# Nanobody mutations against the Pescadillo BRCT domain

The nanobody covered a largely helical surface on the BRCT domain of the Pescadillo homolog from Cryptococcus neoformans, where aromatic and aliphatic side chains lay alongside polar glutamine and asparagine. All structures and binding outcomes described here came from computation rather than measurement.

Target sequence: RQNLLFSPYTFYLSRETSSRTWEFVVRAMGGKVITSLTAPTPADAPNADSITHVIIDRPITVERMREMEAGRKWVWIQPQWVADCVNKQKIISSEGYGP

Starting nanobody: QVQLQESGGGLVQPGSSLRLSCAASGFTFSDYNMHWVRQAPGKGPEWVSSISDDGSEKNYATSVKGRFSISRDNPSKTLYLQMNSLRPEDSAVYYCARFPDGDDYDDENGLDYRGQGTQVTVSS

In silico complex, binder last:
């Protein structure tokens, strides 16, 4: 099987980023997707331990992020990072793309 | 309104070649990277190839590298995919796509980031 840009990653798409378009983009690049339709928060996902990235496009406090993670290590990141990675065809640094 | 329209698909034998075209309108074509994505029935989408806005950088999925060639003609707002040495596993609906970037995802109108697709069927 081919290794695609997002093959190692599982993305949780927050409600404001849960769209047919973003789901299509991530899946086309080999990524796994969990949407807000199946899990209202990333902490609610039955496979939350598999999440690598939480896509979010609204303010959130560090305190709230740590609460949801409950000891897990997720990358909280704006959808701009996903778009930039896809358009450059490389995994770029997540710095500057946090909520 | 962004519109993308694919053409050039068909039913061919293994080893054949096809050239797909994608006509773009409703946006400044030369400002955007463009992509080809394919989807076989009952499967998720699979990225195939991309080309930078000025055409200087091209990328391919490992499954098609060496057989497919992406190109673009910015004056005519047209994207191409030359597909050589076609195999049955290349059978799919092929879409050209403008993937969203930071400026575009603010559009609540549900911009069409891909066309309607063109069917490629490779059968023995």
């Amino acid at each position: 099987r081919q290794n695609l840009l997002f093959s190692p990653y599982t993305f949780y798409l927050s409600r404001e980023t849960s769209s047919r378009t973003w789901e299509f983009v991530v899946r086309a690049m080999g990524g796994k997707v969990i949407t807000s339709l199946t899990a209202p928060t990333p902490a609610d996902a039955p496979n939350a331990d598999s999440i690598t990235h939480v896509i979010i496009d609204r303010p959130i406090t560090v305190e709230r992020m740590r609460e949801m993670e409950a000891g897990r290590k997720w990358v909280w990141i704006q959808p701009q990072w996903v778009a930039d990675c896809v358009n450059k065809q490389k995994i770029i640094s997540s710095e500057g793309y946090g909520p | 309104q962004v519109q993308l329209q694919e053409s050039g698909g068909g039913l061919v034998q293994p080893g054949s070649s096809l050239r797909l075209s994608c006509a773009a309108s409703g946006f400044t074509f030369s400002d955007y990277n463009m992509h080809w994505v394919r989807q076989a029935p009952g499967k998720g989408p699979e990225w195939v190839s991309s080309i930078s806005d000025d055409g200087s950088e091209k990328n391919y999925a490992t499954s098609v590298k060496g057989r497919f060639s992406i190109s673009r003609d910015n004056p005519s707002k047209t994207l191409y995919l030359q597909m050589n040495s076609l195999r049955p596993e290349d059978s799919a609906v092929y879409y050209c796509a403008r993937f969203p970037d930071g400026d575009d995802y603010d559009d609540e109108n549900g911009l069409d980031y891909r066309g309607q697709g063109t069917q490629v069927t490779v059968s023995s």

Numbering is sequential along each chain and follows no antibody scheme. Initially, the nanobody's framework residues Val37, Pro45 and Arg114 met target Phe24, while its Trp47 formed a backbone hydrogen bond with target Ala28. In CDR3, Phe99 and Pro100 covered target Thr21, Trp22, Val25 and Val86. Each candidate was built from, and compared with, the best design so far, called the baseline.

## D101G

D101G left predicted affinity about the same and was not kept. CDR3 Asp101 had only grazed target Gln80, Ala83 and Asn87, so there was probably little to lose. Glycine still brushed Ala83, while the backbone hydrogen bond from binder Thr62 to target Gln2 disappeared.

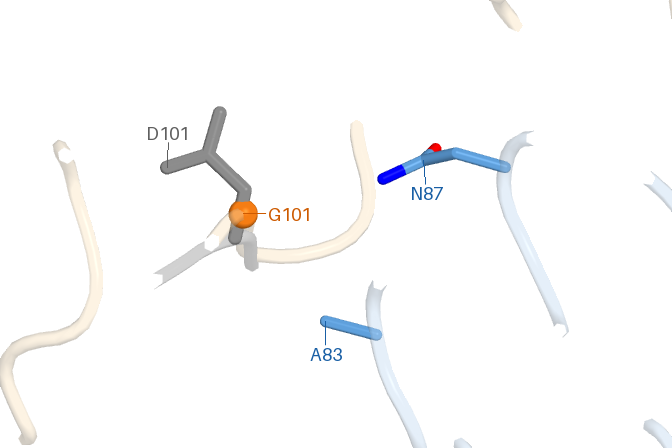
D101G, with the old residue in gray, the new one in orange, and target Ala83 and Asn87 in blue. In every panel, a dashed line is a polar contact in that particular model; the text goes by what most predictions agree on, which may be fewer bonds.

## N33Q/D101S

Computed binding went down with N33Q/D101S. CDR1 Asn33 had rested against target Asn87, whereas binder Asp101 was peripheral. The candidate could not be placed reliably, leaving no new contacts to explain the loss.

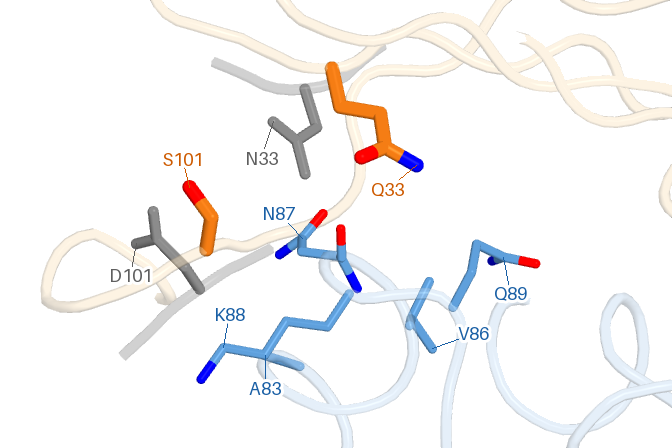
N33Q/D101S near target Ala83, Val86, Asn87 and Gln89.

## S50P/Y105F

S50P/Y105F was expected to hurt. CDR2 Ser50 had skimmed target Gln89, and CDR3 Tyr105 had contacted target Trp22 and Pro79 and hydrogen-bonded to Asp57. Losing the tyrosine hydroxyl or constraining the backbone with proline could have mattered, but no dependable complex emerged.

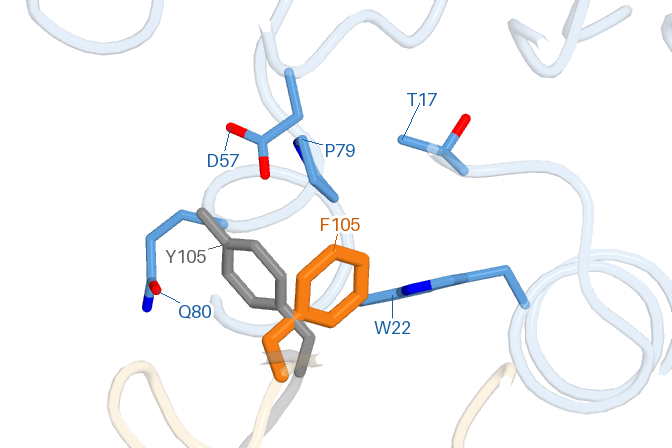
Y105F laid onto the earlier pose, beside target Trp22, Asp57 and Pro79.

## N59G/G102Q

The predicted effect of N59G/G102Q was negative. It removed a CDR2 side chain lying against target Gln89 and replaced a CDR3 glycine whose backbone hydrogen-bonded to target Gln80. The new binding geometry was uncertain, and either mutation could have been responsible.

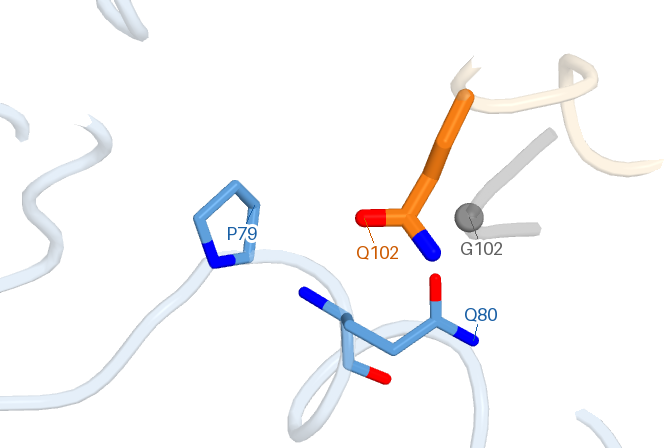
G102Q laid onto the earlier pose, near target Pro79 and Gln80.

## F99L

Predicted affinity increased with F99L, which became the baseline. Leucine kept this CDR3 position's contacts with target Val25 and Val86 and added Ala83, suggesting that a smaller, branched side chain fitted the aliphatic patch better.

Elsewhere, binder Tyr95 reached target Phe24, binder Asp112 formed a salt bridge with target Arg20, and the backbone of binder Tyr113 hydrogen-bonded to target Thr21. Binder Tyr105 loosened from target Asp57.

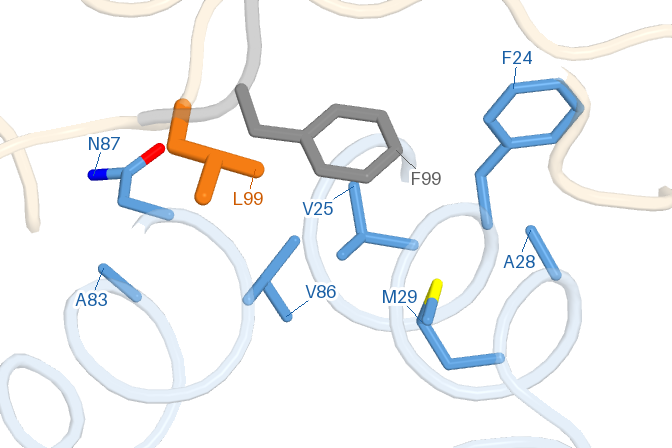
F99L among target Val25, Ala83 and Val86.

## D101G on the F99L baseline

This time D101G gave a predicted loss. Binder Asp101 had only brushed target Gln80, and glycine made no lasting contact. The backbone hydrogen bond from binder Leu111 to target Thr21 also vanished, so added flexibility may have unsettled this version of CDR3.

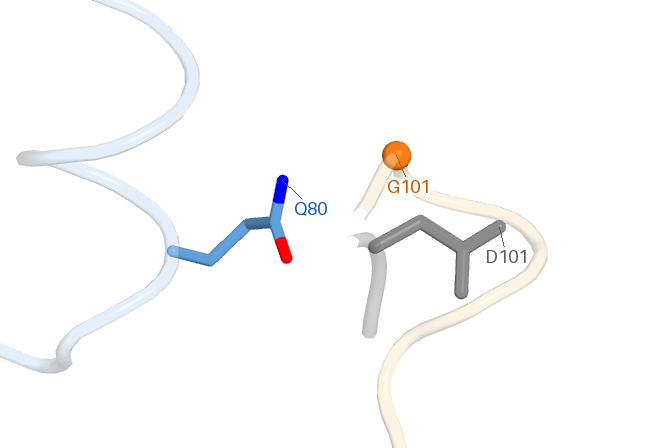
D101G near target Gln80, with the old binder laid onto the new pose.

## P100W

Computed binding fell sharply with P100W. CDR3 Pro100 had sat against target Thr21 and Trp22; tryptophan kept Trp22 but traded Thr21 for Gln80. Binder Tyr95, Leu99 and Asp112 lost their respective contacts with target Phe24, Ala83 and Arg20. The extra bulk, or the loss of proline's rigidity, plausibly disturbed the loop's fit.

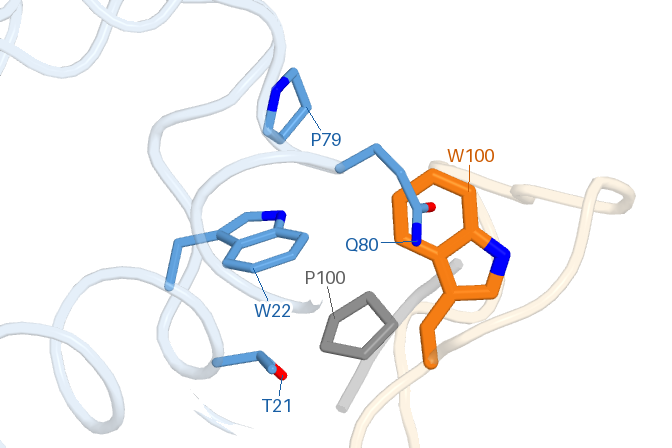
P100W beside target Thr21, Trp22 and Gln80.

## H35Q/D107H

H35Q/D107H produced a large predicted loss. CDR1 His35 had contacted target Val86 and hydrogen-bonded to Asn87, while CDR3 Asp107 scarcely reached target Arg15. That made losing His35 the likelier cause, but neither mutation was tried alone and the candidate's placement was unreliable.

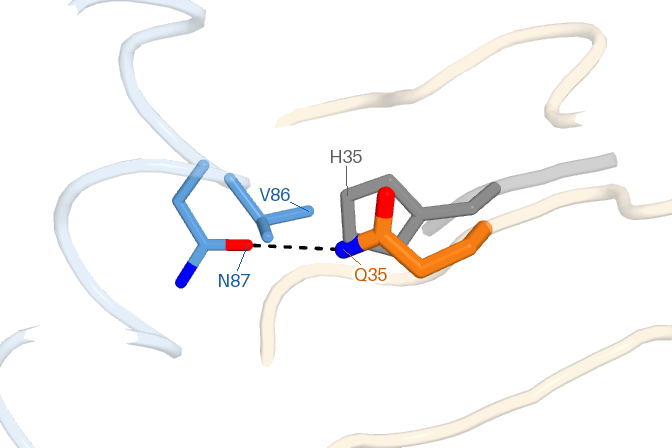
H35Q beside target Val86 and Asn87.

## D112F

Predicted affinity was essentially unchanged by D112F, and the baseline stood. This CDR3 position exchanged its salt bridge to target Arg20 for nonpolar contact with Thr21, Phe24 and Val25. The binder shifted, its Val37 leaving target Ala28 and its Pro100 and Leu111 losing contacts with target Thr21. Gains and losses apparently cancelled.

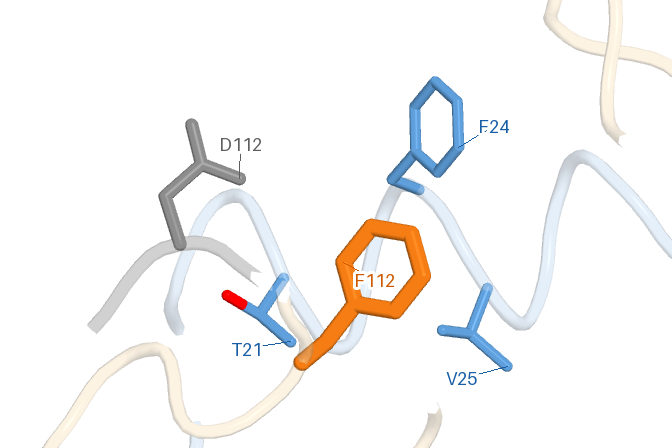
D112F against target Thr21, Phe24 and Val25, with the old binder laid onto the new pose.

## Y113V

Y113V was expected to hurt badly. CDR3 Tyr113 had leaned on target Thr21 and hydrogen-bonded to it through the backbone, whereas valine held no consistent contact. The binder moved, separating its Tyr95 from target Phe24 and its Asp112 from target Arg20. A short, beta-branched residue may have been unable to support this end of the loop.

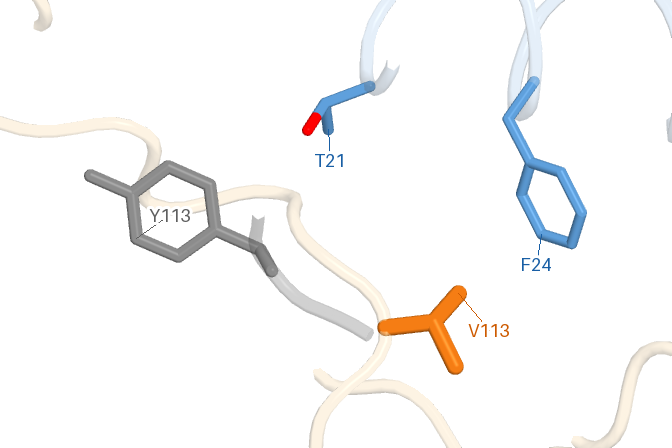
Y113V near target Thr21 and Phe24.

## S50L/D107W

Predicted affinity decreased steeply with S50L/D107W. Binder Ser50 and Asp107 had made only glancing contact with target Gln89 and Arg15, respectively. Both replacements were larger and more hydrophobic, but without a trustworthy complex the contacts did not explain the result.

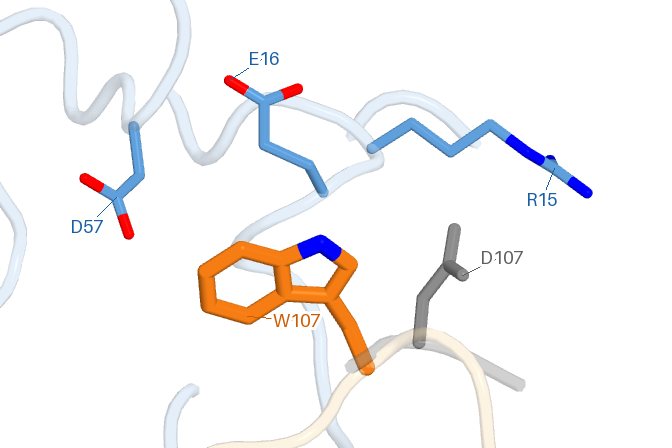
D107W near target Arg15, Glu16 and Asp57.

## N33D/Y105F

The predicted effect of N33D/Y105F was strongly negative. Binder Asn33, which had adjoined target Asn87, became charged, and binder Tyr105, by now only skirting target Glu16 and Asp57, lost its hydroxyl. No convincing binding arrangement was found, and the cause remained unresolved.

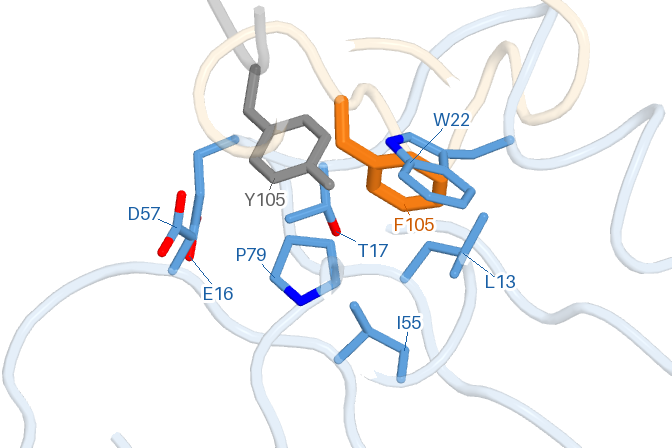
Y105F laid onto the earlier pose, near target Glu16, Trp22 and Asp57.

## N33V/D112F

Computed binding went up with N33V/D112F, and both mutations joined the baseline. Binder Val33 preserved the contact with target Asn87, while binder Phe112 again gave up the salt bridge to cover target Thr21, Phe24 and Val25. Binder Pro100 gained contact with target Ala83 and a backbone hydrogen bond to Asn87, although binder Val37, Tyr95 and Leu99 parted from target Ala28, Phe24 and Val25, respectively.

Because D112F alone had been neutral, valine appeared to make the difference, perhaps by letting CDR3 settle differently. Whether it needed the phenylalanine was not tested.

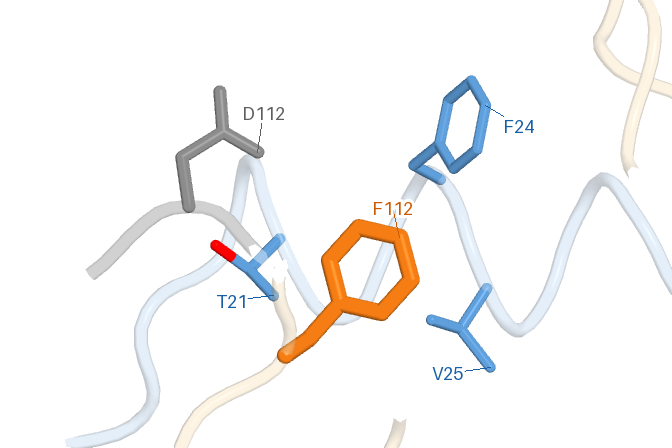
D112F beside target Thr21, Phe24 and Val25, with the old binder laid onto the new pose.

## L99F/Y105R

L99F/Y105R brought a predicted loss. Binder Phe99 touched target Val25 and Val86, where leucine had touched Ala83 and Val86. Binder Arg105 kept tyrosine's contact with target Gln80 and added a hydrogen bond to Gln78. The backbones of binder Asp101 and Gly102 bonded to target Gln80 and Asp84, but binder Trp47 lost its packing against target Ala28. The added hydrogen bonds apparently did not offset the altered packing.

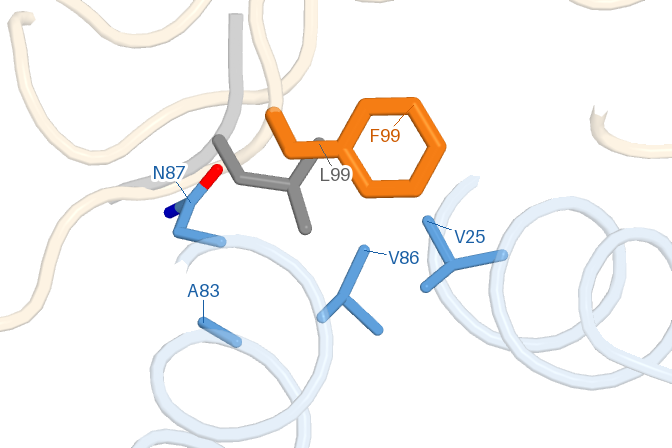
L99F among target Val25, Ala83, Val86 and Asn87.

## L99F

Predicted affinity also decreased with L99F alone. Phenylalanine again exchanged target Ala83 for Val25, while binder Pro100 lost target Ala83 and binder Phe112 lost target Val25. Despite a new backbone hydrogen bond from binder Gly102 to target Asp84, the ring seemed to crowd its neighbors off the surface. This mutation could therefore have accounted for the preceding loss.

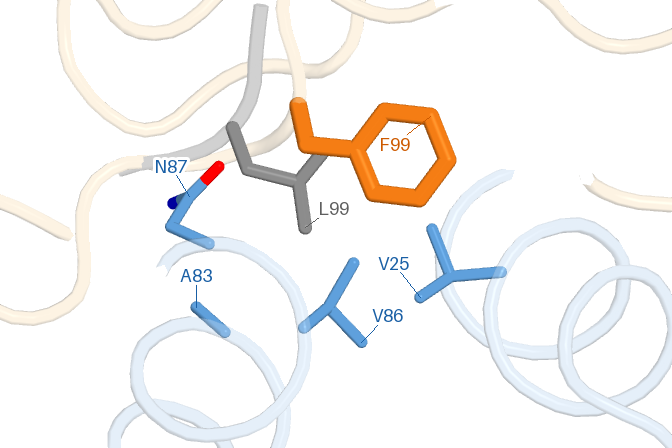
L99F beside target Val25, Ala83, Val86 and Asn87.

## D101Y/G110M

Computed binding dropped a long way with D101Y/G110M. In CDR3, Tyr101 reached target Asn87 where aspartate had lacked a stable partner, and Met110 lost glycine's faint contact with target Trp22. Binder Pro100 came away from target Ala83. Either larger side chain might have distorted the loop.

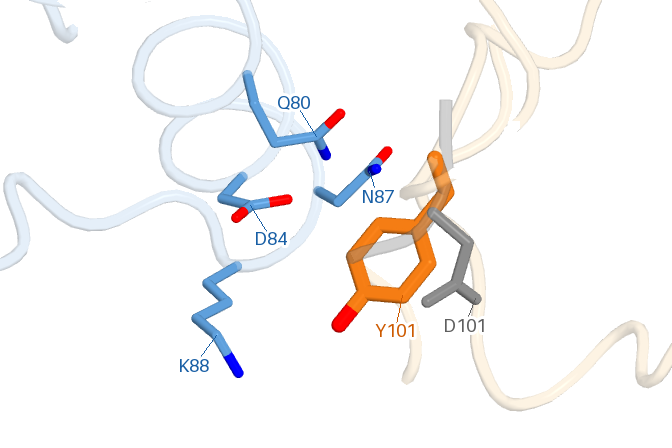
D101Y near target Gln80, Asp84 and Asn87.

## G110D/L111G

G110D/L111G gave a predicted gain and was kept. In CDR3, Asp110 replaced glycine's slight contact with target Trp22 with a hydrogen bond to target Ser18, whose hydroxyl suited a carboxylate. Neither leucine nor glycine at binder position 111 engaged the target steadily. The new glycine may have helped the loop turn, but the two contributions were not separated.

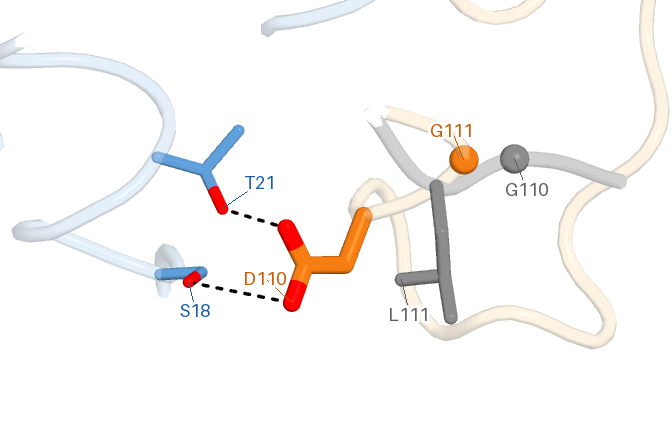
G110D/L111G near target Ser18 and Thr21, with the old binder laid onto the new pose.

## The design with N33V/F99L/G110D/L111G/D112F

This last baseline was the best overall, with a confidently modelled interface and a large predicted gain over the starting nanobody.

Final sequence: QVQLQESGGGLVQPGSSLRLSCAASGFTFSDYVMHWVRQAPGKGPEWVSSISDDGSEKNYATSVKGRFSISRDNPSKTLYLQMNSLRPEDSAVYYCARLPDGDDYDDENDGFYRGQGTQVTVSS

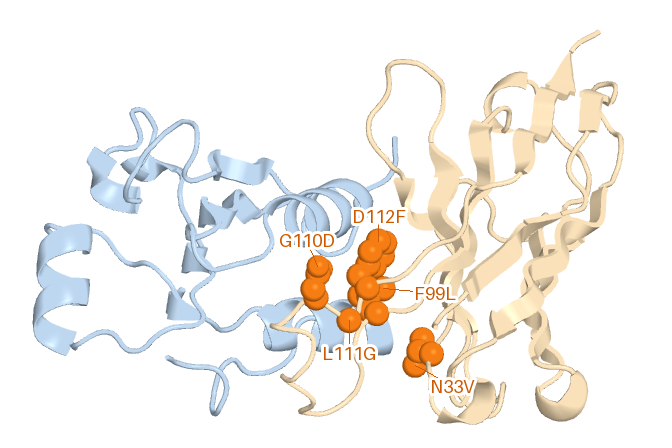
The final complex, with the target in pale blue, the binder in pale orange and the mutated side chains as orange spheres.

## What the predictions favored

The predictions favored closely fitted nonpolar contact across the target's helices. Binder position 99 preferred leucine to phenylalanine against target Ala83 and Val86. Position 100 preferred proline to tryptophan, ending up against target Trp22 and Ala83 with backbone hydrogen bonds to Gln80 and Asn87. Binder Phe112 covered target Thr21, Phe24 and Val25, though a gain appeared only alongside binder Val33. Framework Val37, Pro45, Trp47 and Arg114 covered the area around target Phe24 and Ala28 but were never varied.

Polar partners completed the interface: binder His35 for target Asn87, binder Asn59 for target Gln89, and binder Asp110, next to Gly111, for target Ser18. These positions were only mutated in pairs, so their individual value remained uncertain.

The clearest things to avoid were aromatic bulk at binder positions 99 and 100 and valine in place of Tyr113, and no candidate replacing binder Asp101 improved predicted binding. Overall, the predictions favored preserving the fit of CDR3 over adding contacts at its expense.